# Side-chain substitutions in a nanobody against an archaeal Lrp/AsnC regulator

The site on this archaeal Lrp/AsnC family transcriptional regulator posed a problem of mixed chemistry. Aliphatic and aromatic side chains lay among polar and charged ones across helices and strands, so a binder had to cover greasy surface without leaving polar groups buried and unpaired. All structures and binding outcomes here were computed, not measured.

Target sequence: MAFEDLTEFETRLFEWIRQSDFEEVPWKAARAAKAFKVSVEEVNEALAALTSKIPHNIYVHYEDGAIRISAER

Starting nanobody: EVQLLESGGGEVQPGGSLRLSCAASGFTAYNSPMSWYRQAPGKQREWVSVIYLPNNQYYAESVKGRFTISRDNAKNTLYLQMSSLRAEDTAVYYCAREDLDDTSPDDISWGQGTLVTVKP

Co-folded model of the target and the binder:
Amino acid sequence: MAFEDLTEFETRLFEWIRQSDFEEVPWKAARAAKAFKVSVEEVNEALAALTSKIPHNIYVHYEDGAIRISAER
Amino acid sequence: EVQLLESGGGEVQPGGSLRLSCAASGFTAYNSPMSWYRQAPGKQREWVSVIYLPNNQYYAESVKGRFTISRDNAKNTLYLQMSSLRAEDTAVYYCAREDLDDTSPDDISWGQGTLVTVKP
Repeated sequence: MAFEDLTEFETRLFEWIRQSDFEEVPWKAARAAKAFKVSVEEVNEALAALTSKIPHNIYVHYEDGAIRISAER
Repeated sequence: EVQLLESGGGEVQPGGSLRLSCAASGFTAYNSPMSWYRQAPGKQREWVSVIYLPNNQYYAESVKGRFTISRDNAKNTLYLQMSSLRAEDTAVYYCAREDLDDTSPDDISWGQGTLVTVKP
């Protein structure tokens, strides 16, 4: 249900996060922006949308001085 | 060009409250994790709190339940509401922005600090 509400970019970002190791590697929106060739603002808007639309499938937390993200289907 | 300007520090009695402000310019504060740190005399600077989009706030254990981080995106301003203040909270408080430059990830931007003194 909520996954069907994702835009194409939001879906791509979710899958990229899910396949990445942002539990161990600090989250930097600039890394995603570079990978997708979009602005940091676009990444941040998509991340906010993911946390709103699929709140049970993405987890943002702070540990060891950095933002960490995990994503599960 | 990045500037962080803290204000709101002062002297309070134990159990008192203060609200610190950090006016950000030269960048959009919403686009980065924004933090408060503090440094007591003779101690290392320690992390206090961080806020990140959309509604993720985290706190050091020593301040949980007493401090609240927030921001006003229209004013590009970060806040720290401190309550139930104790003598051990006496410190210079700094706001900080994590650098979003992917070629220089360790370059944290700091404000000048604002002094909070909790009198015994």

Numbering is sequential along each chain rather than by antibody convention. Each design was made from the baseline, the best variant up to that point.

## Isoleucine in place of Tyr52, glutamate in place of Pro54

In the binder's CDR2, Tyr52 hydrogen-bonded to target Trp27 and lay against Leu47, Val60 and Ile67, while Pro54 grazed target Thr51. Upon these substitutions, the complex was predicted to form less readily. No reliable pose emerged, though isoleucine could supply neither tyrosine's ring nor its hydroxyl.

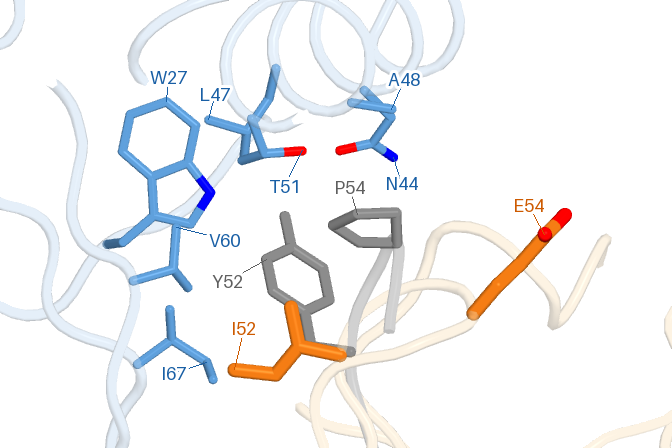
Ile52 and Glu54 overlaid on the earlier pose near target Trp27, Leu47 and Thr51, with old side chains gray, new ones orange and target residues blue. Throughout, dashed lines are the polar contacts of just the one model drawn; the text counts only contacts that most of the models share.

## Isoleucine in place of Val50, threonine in place of Leu53

Binder Val50 touched target Tyr62, and Leu53 met the target helix at Leu47 and Ala48. Against the baseline, predicted binding was weaker. The new contacts were uncertain, but the shorter, more polar threonine may have covered the helix poorly.

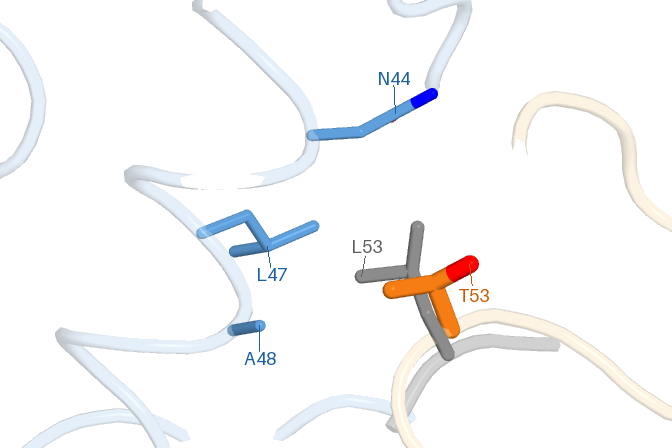
Thr53 overlaid on the earlier pose beside target Asn44, Leu47 and Ala48.

## Aspartate in place of Asn56, isoleucine in place of Leu100

Binder Asn56 brushed target Val60, and Leu100 in CDR3 skimmed target Ala30 and Val40. With both substitutions in place, modelled binding fell. There was no dependable pose, and such marginal contacts did not explain the loss.

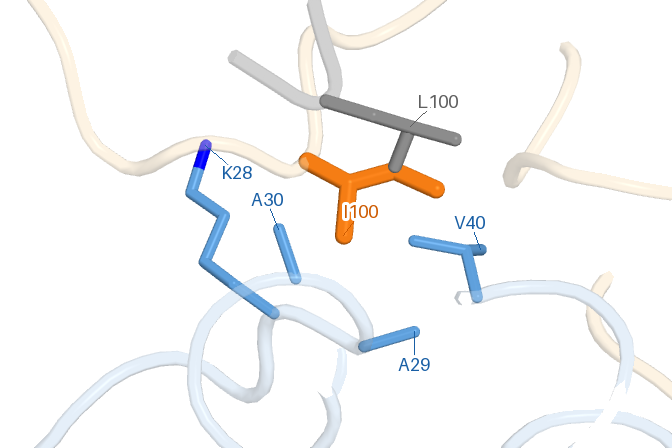
Ile100 overlaid on the earlier pose near target Ala30 and Val40.

## Lysine in place of Tyr52, arginine in place of Tyr58

Binder Tyr52 covered the nonpolar patch around target Ile67, while Tyr58 rested on the target strand at His61 and Tyr62. The pair was computed to reduce affinity. The geometry was unresolved, but flexible cations plausibly suited these surfaces less than flat rings.

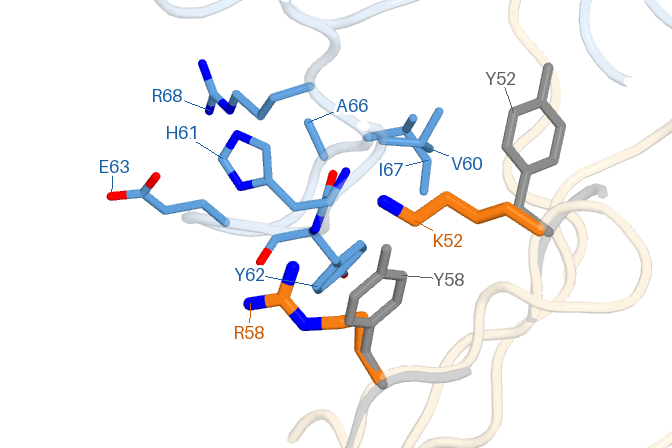
Lys52 and Arg58 overlaid on the earlier pose near target His61, Tyr62 and Ile67.

## Phenylalanine in place of Tyr52, arginine in place of Tyr58, aspartate in place of Glu98

Binder Tyr52 bonded to target Trp27, Tyr58 met target His61 and Tyr62, and Glu98 in CDR3 had no stable partner. When these substitutions went in, predicted affinity fell. Without a trustworthy pose, the missing hydroxyl at 52 and the missing ring at 58 both remained possible causes.

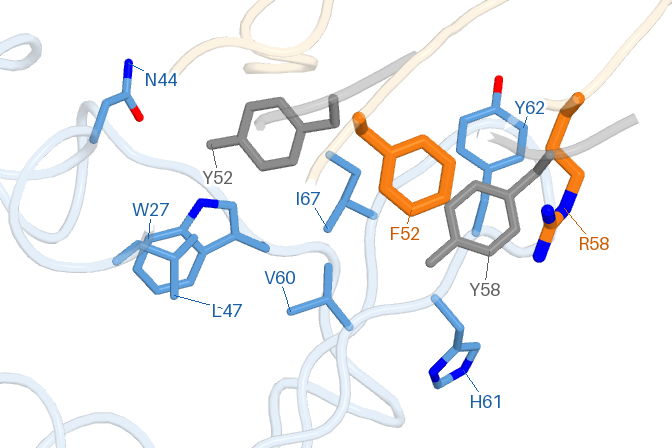
Phe52 and Arg58 with target Trp27, His61 and Tyr62.

## Tryptophan in place of Tyr58

Tyr58, in the binder's CDR2, lay against target His61 and Tyr62. Upon this substitution, the complex was predicted to form more readily, and the design became the baseline. Trp58 kept those partners and also reached target Val60 and Ile67. Its larger ring probably buried more of the strands, outweighing a lost salt bridge between binder Asp102 and target Lys34.

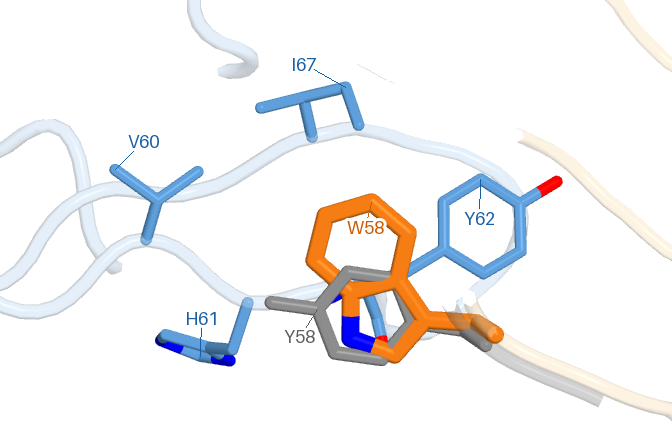
Trp58 with target Val60, His61, Tyr62 and Ile67.

## Glycine in place of Asn56, leucine in place of Trp58, alanine in place of Thr103

Binder Asn56 grazed target Val60, Trp58 spanned the target strands, and Thr103 in CDR3 made no lasting contact. Relative to the baseline, modelled binding was far weaker. The binder could not be placed reliably. Leucine's smaller surface was a likely cause, although glycine might also have loosened CDR2.

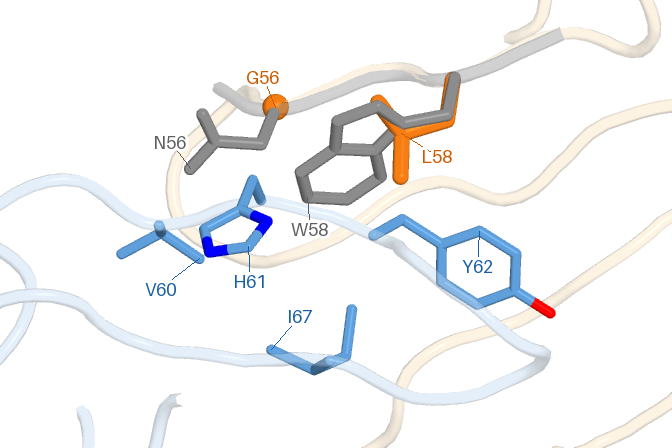
Leu58 and Gly56 overlaid on the earlier pose near target Val60 and Tyr62.

## Leucine in place of Tyr30, isoleucine in place of Val50, arginine in place of Leu53

Tyr30 in CDR1 lightly touched target Asn44 and Ala48. Binder Val50 met target Tyr62, and Leu53 sat against target Asn44 and Leu47. With these substitutions in place, predicted binding fell sharply. No clear pose resulted, but putting a long, charged arginine against target Leu47 may have been costly.

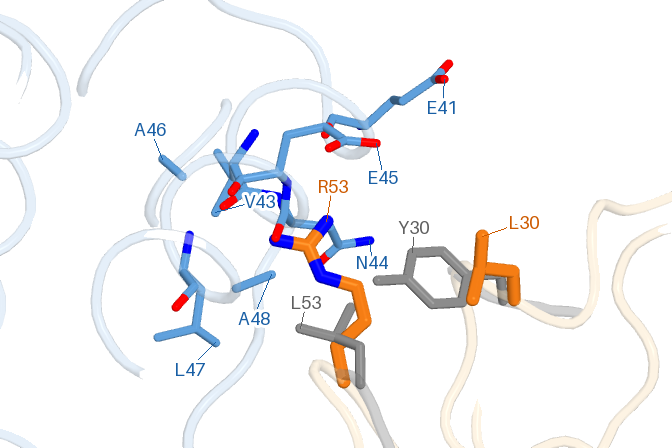
Arg53 and Leu30 overlaid on the earlier pose near target Asn44, Leu47 and Ala48.

## Phenylalanine in place of Leu53, tyrosine in place of Trp58

Binder Leu53 contacted target Asn44 and Leu47, while Trp58 covered the strands. This combination was computed to reduce affinity greatly. Its contacts were uncertain. Returning to tyrosine presumably surrendered the earlier gain, so phenylalanine's own effect could not be judged.

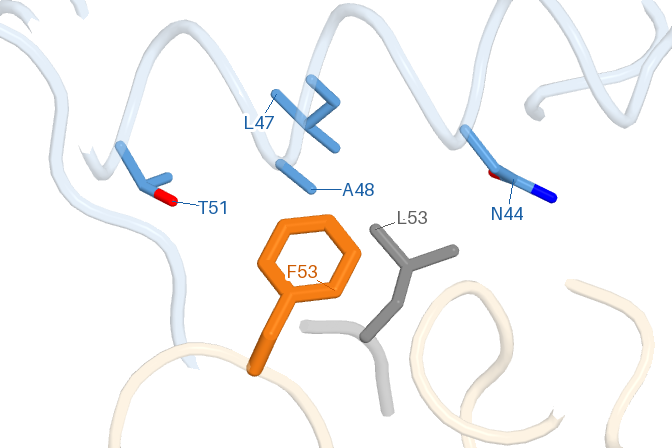
Phe53 with target Asn44, Leu47, Ala48 and Thr51.

## Isoleucine in place of Tyr52, arginine in place of Asp99

Binder Tyr52 hydrogen-bonded to target Trp27 and leaned on it and Ile67. Asp99 in CDR3 formed a salt bridge with target Lys28. When both were replaced, expected affinity dropped steeply. No pose was convincing, but charge repulsion near that lysine may have compounded the loss of the ring.

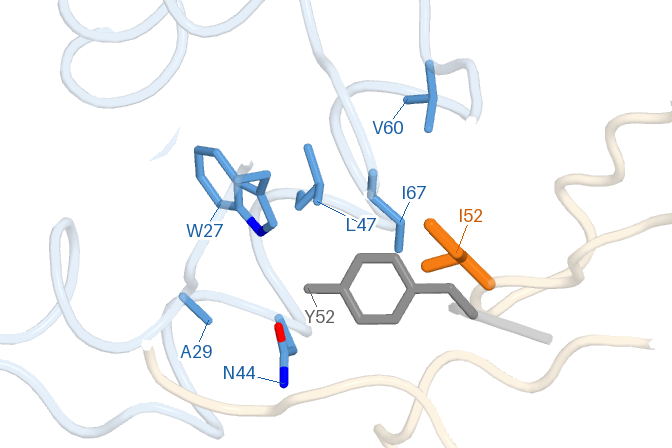
Ile52 with target Trp27, Leu47 and Ile67.

## Glycine in place of Leu53, asparagine in place of Trp58

Binder Leu53 lay on the target helix and Trp58 on the strands. Upon their replacement, the complex was predicted to form far less readily. The arrangement was unresolved, and stripping nonpolar bulk from both patches was the probable cause of the decline.

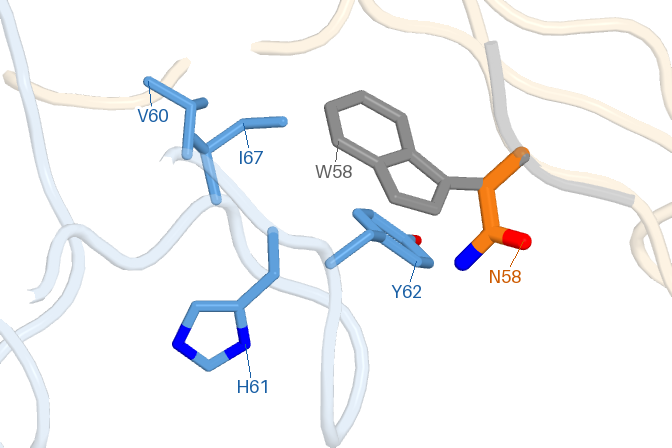
Asn58 overlaid on the earlier pose near target Val60, His61, Tyr62 and Ile67.

## Isoleucine in place of Tyr52

Binder Tyr52 engaged target Trp27 and Ile67. Compared with the baseline, computed binding was much weaker. Although no reliable pose emerged, this design isolated position 52, suggesting that hydrophobicity alone could not replace tyrosine's reach, flat face and hydrogen bond.

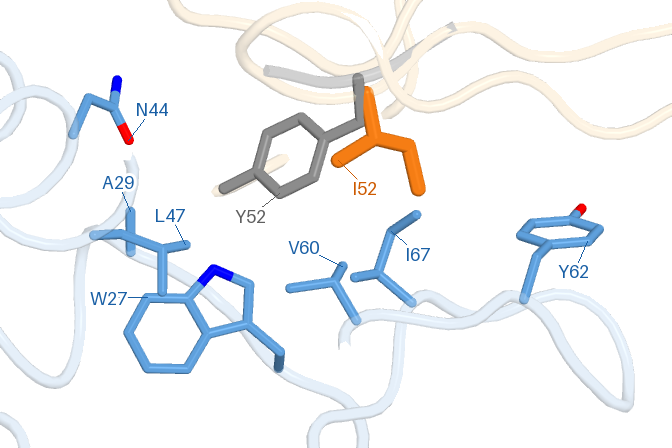
Ile52 overlaid on the earlier pose near target Trp27, Val60 and Ile67.

## Phenylalanine in place of Pro54, lysine in place of Asn56

Binder Pro54 and Asn56 only skimmed target Thr51 and Val60, respectively. With both substitutions in place, predicted binding rose, and the pair entered the baseline. Phe54 found no steady partner, but Lys56 lay against target Thr51, and binder Asp102 gained contact with target Arg31. Lysine's longer reach may have helped, though it was not tested alone.

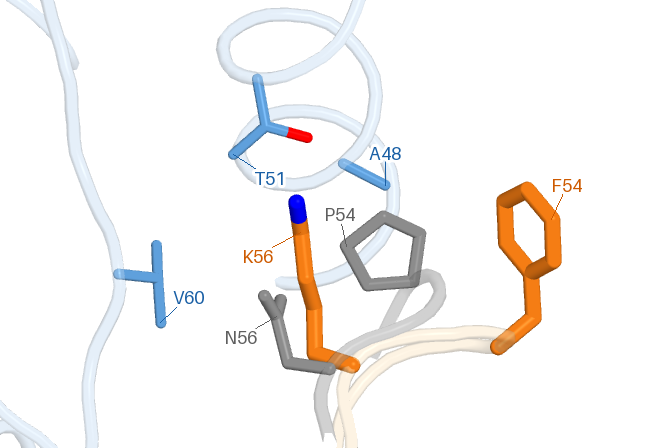
Phe54 and Lys56 with target Ala48, Thr51 and Val60.

## Methionine in place of Val50

Binder Val50 rested against target Tyr62. The substitution was computed to be roughly neutral for affinity, and valine stayed. Met50 reached target Ile67 as well as Tyr62, but binder Tyr52 lost touch with target Leu47, so the changes may have cancelled.

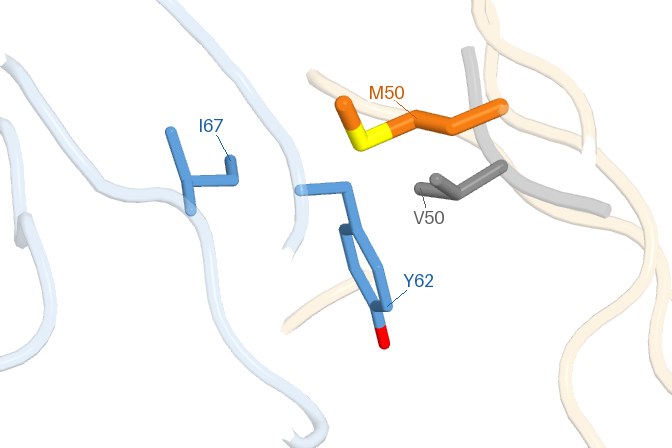
Met50 with target Tyr62 and Ile67.

## Asparagine in place of Trp58, glutamate in place of Asp102

Binder Trp58 covered the strands, and Asp102 in CDR3 formed a salt bridge with target Arg31. When these substitutions went in, predicted affinity fell substantially. The binder adopted a different pose, with Asn58 making no stable contact and Glu102 just brushing target Lys34. Losing the large ring likely contributed, although the longer acid could have too.

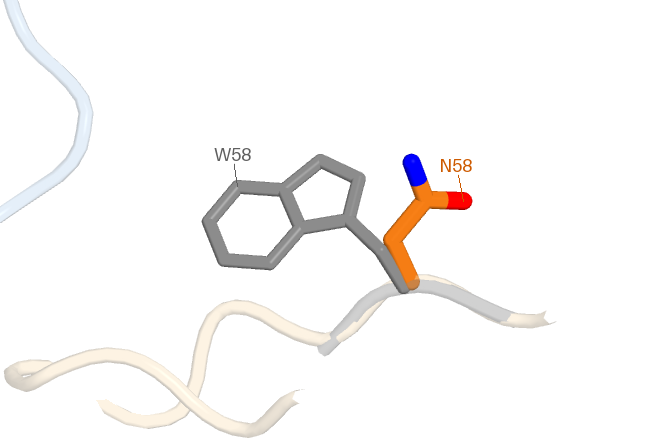
Asn58 with the old binder overlaid on the new pose and no target residue near enough to draw.

## Leucine in place of Asn31, proline in place of Phe54, tyrosine in place of Lys56

Asn31 in CDR1 grazed target Asn44, binder Phe54 had no steady partner, and Lys56 touched target Thr51. Upon these substitutions, the complex was predicted to form more readily, and all were kept. Leu31 lay against target Asn44 and Glu45, the restored Pro54 met target Ala48, and Tyr56 bridged target Thr51 and Val60. Broader coverage of the helix probably outweighed Trp58's lost contact with target Ile67, but no single substitution could be credited.

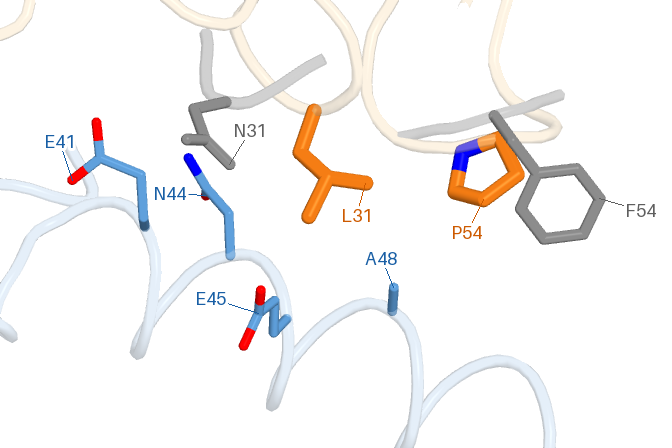
Leu31 and Pro54 near target Asn44, Glu45 and Ala48, with the old binder overlaid on the new pose.

## The resulting design and the target's preferences

The best design overall carried leucine in place of Asn31, tyrosine in place of Asn56 and tryptophan in place of Tyr58. It was predicted to bind far better than the start, with moderate confidence in its interface.

Final nanobody: EVQLLESGGGEVQPGGSLRLSCAASGFTAYLSPMSWYRQAPGKQREWVSVIYLPNYQWYAESVKGRFTISRDNAKNTLYLQMSSLRAEDTAVYYCAREDLDDTSPDDISWGQGTLVTVKP

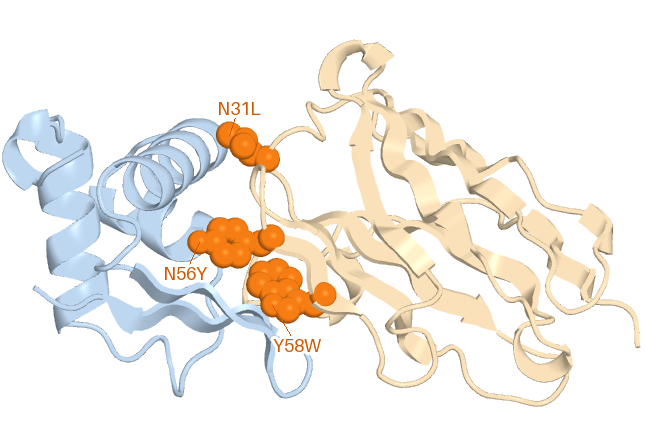
The whole final complex, with the target pale blue, the binder pale orange and side chains differing from the start as orange spheres.

The predictions favored an aromatic CDR2, with the clearest evidence at binder positions 52 and 58. Tyr52 combined nonpolar contact with hydrogen bonds to target Trp27 and Asn44, while tryptophan at 58 covered the strand from target Val60 to Tyr62.

Support elsewhere was less direct. Nonpolar binder Leu31, Leu53 and Pro54 lined the helix, Tyr56 linked helix and strand, and Asp102 paired with target Arg31. Binder Pro33 met target Ile67, while Trp47 and Val50 flanked target Tyr62, with methionine tolerated at 50.

The predictions disfavored isoleucine at 52 and, in combined substitutions, smaller or charged residues at 52, 53 and 58 or a charge reversal at 99.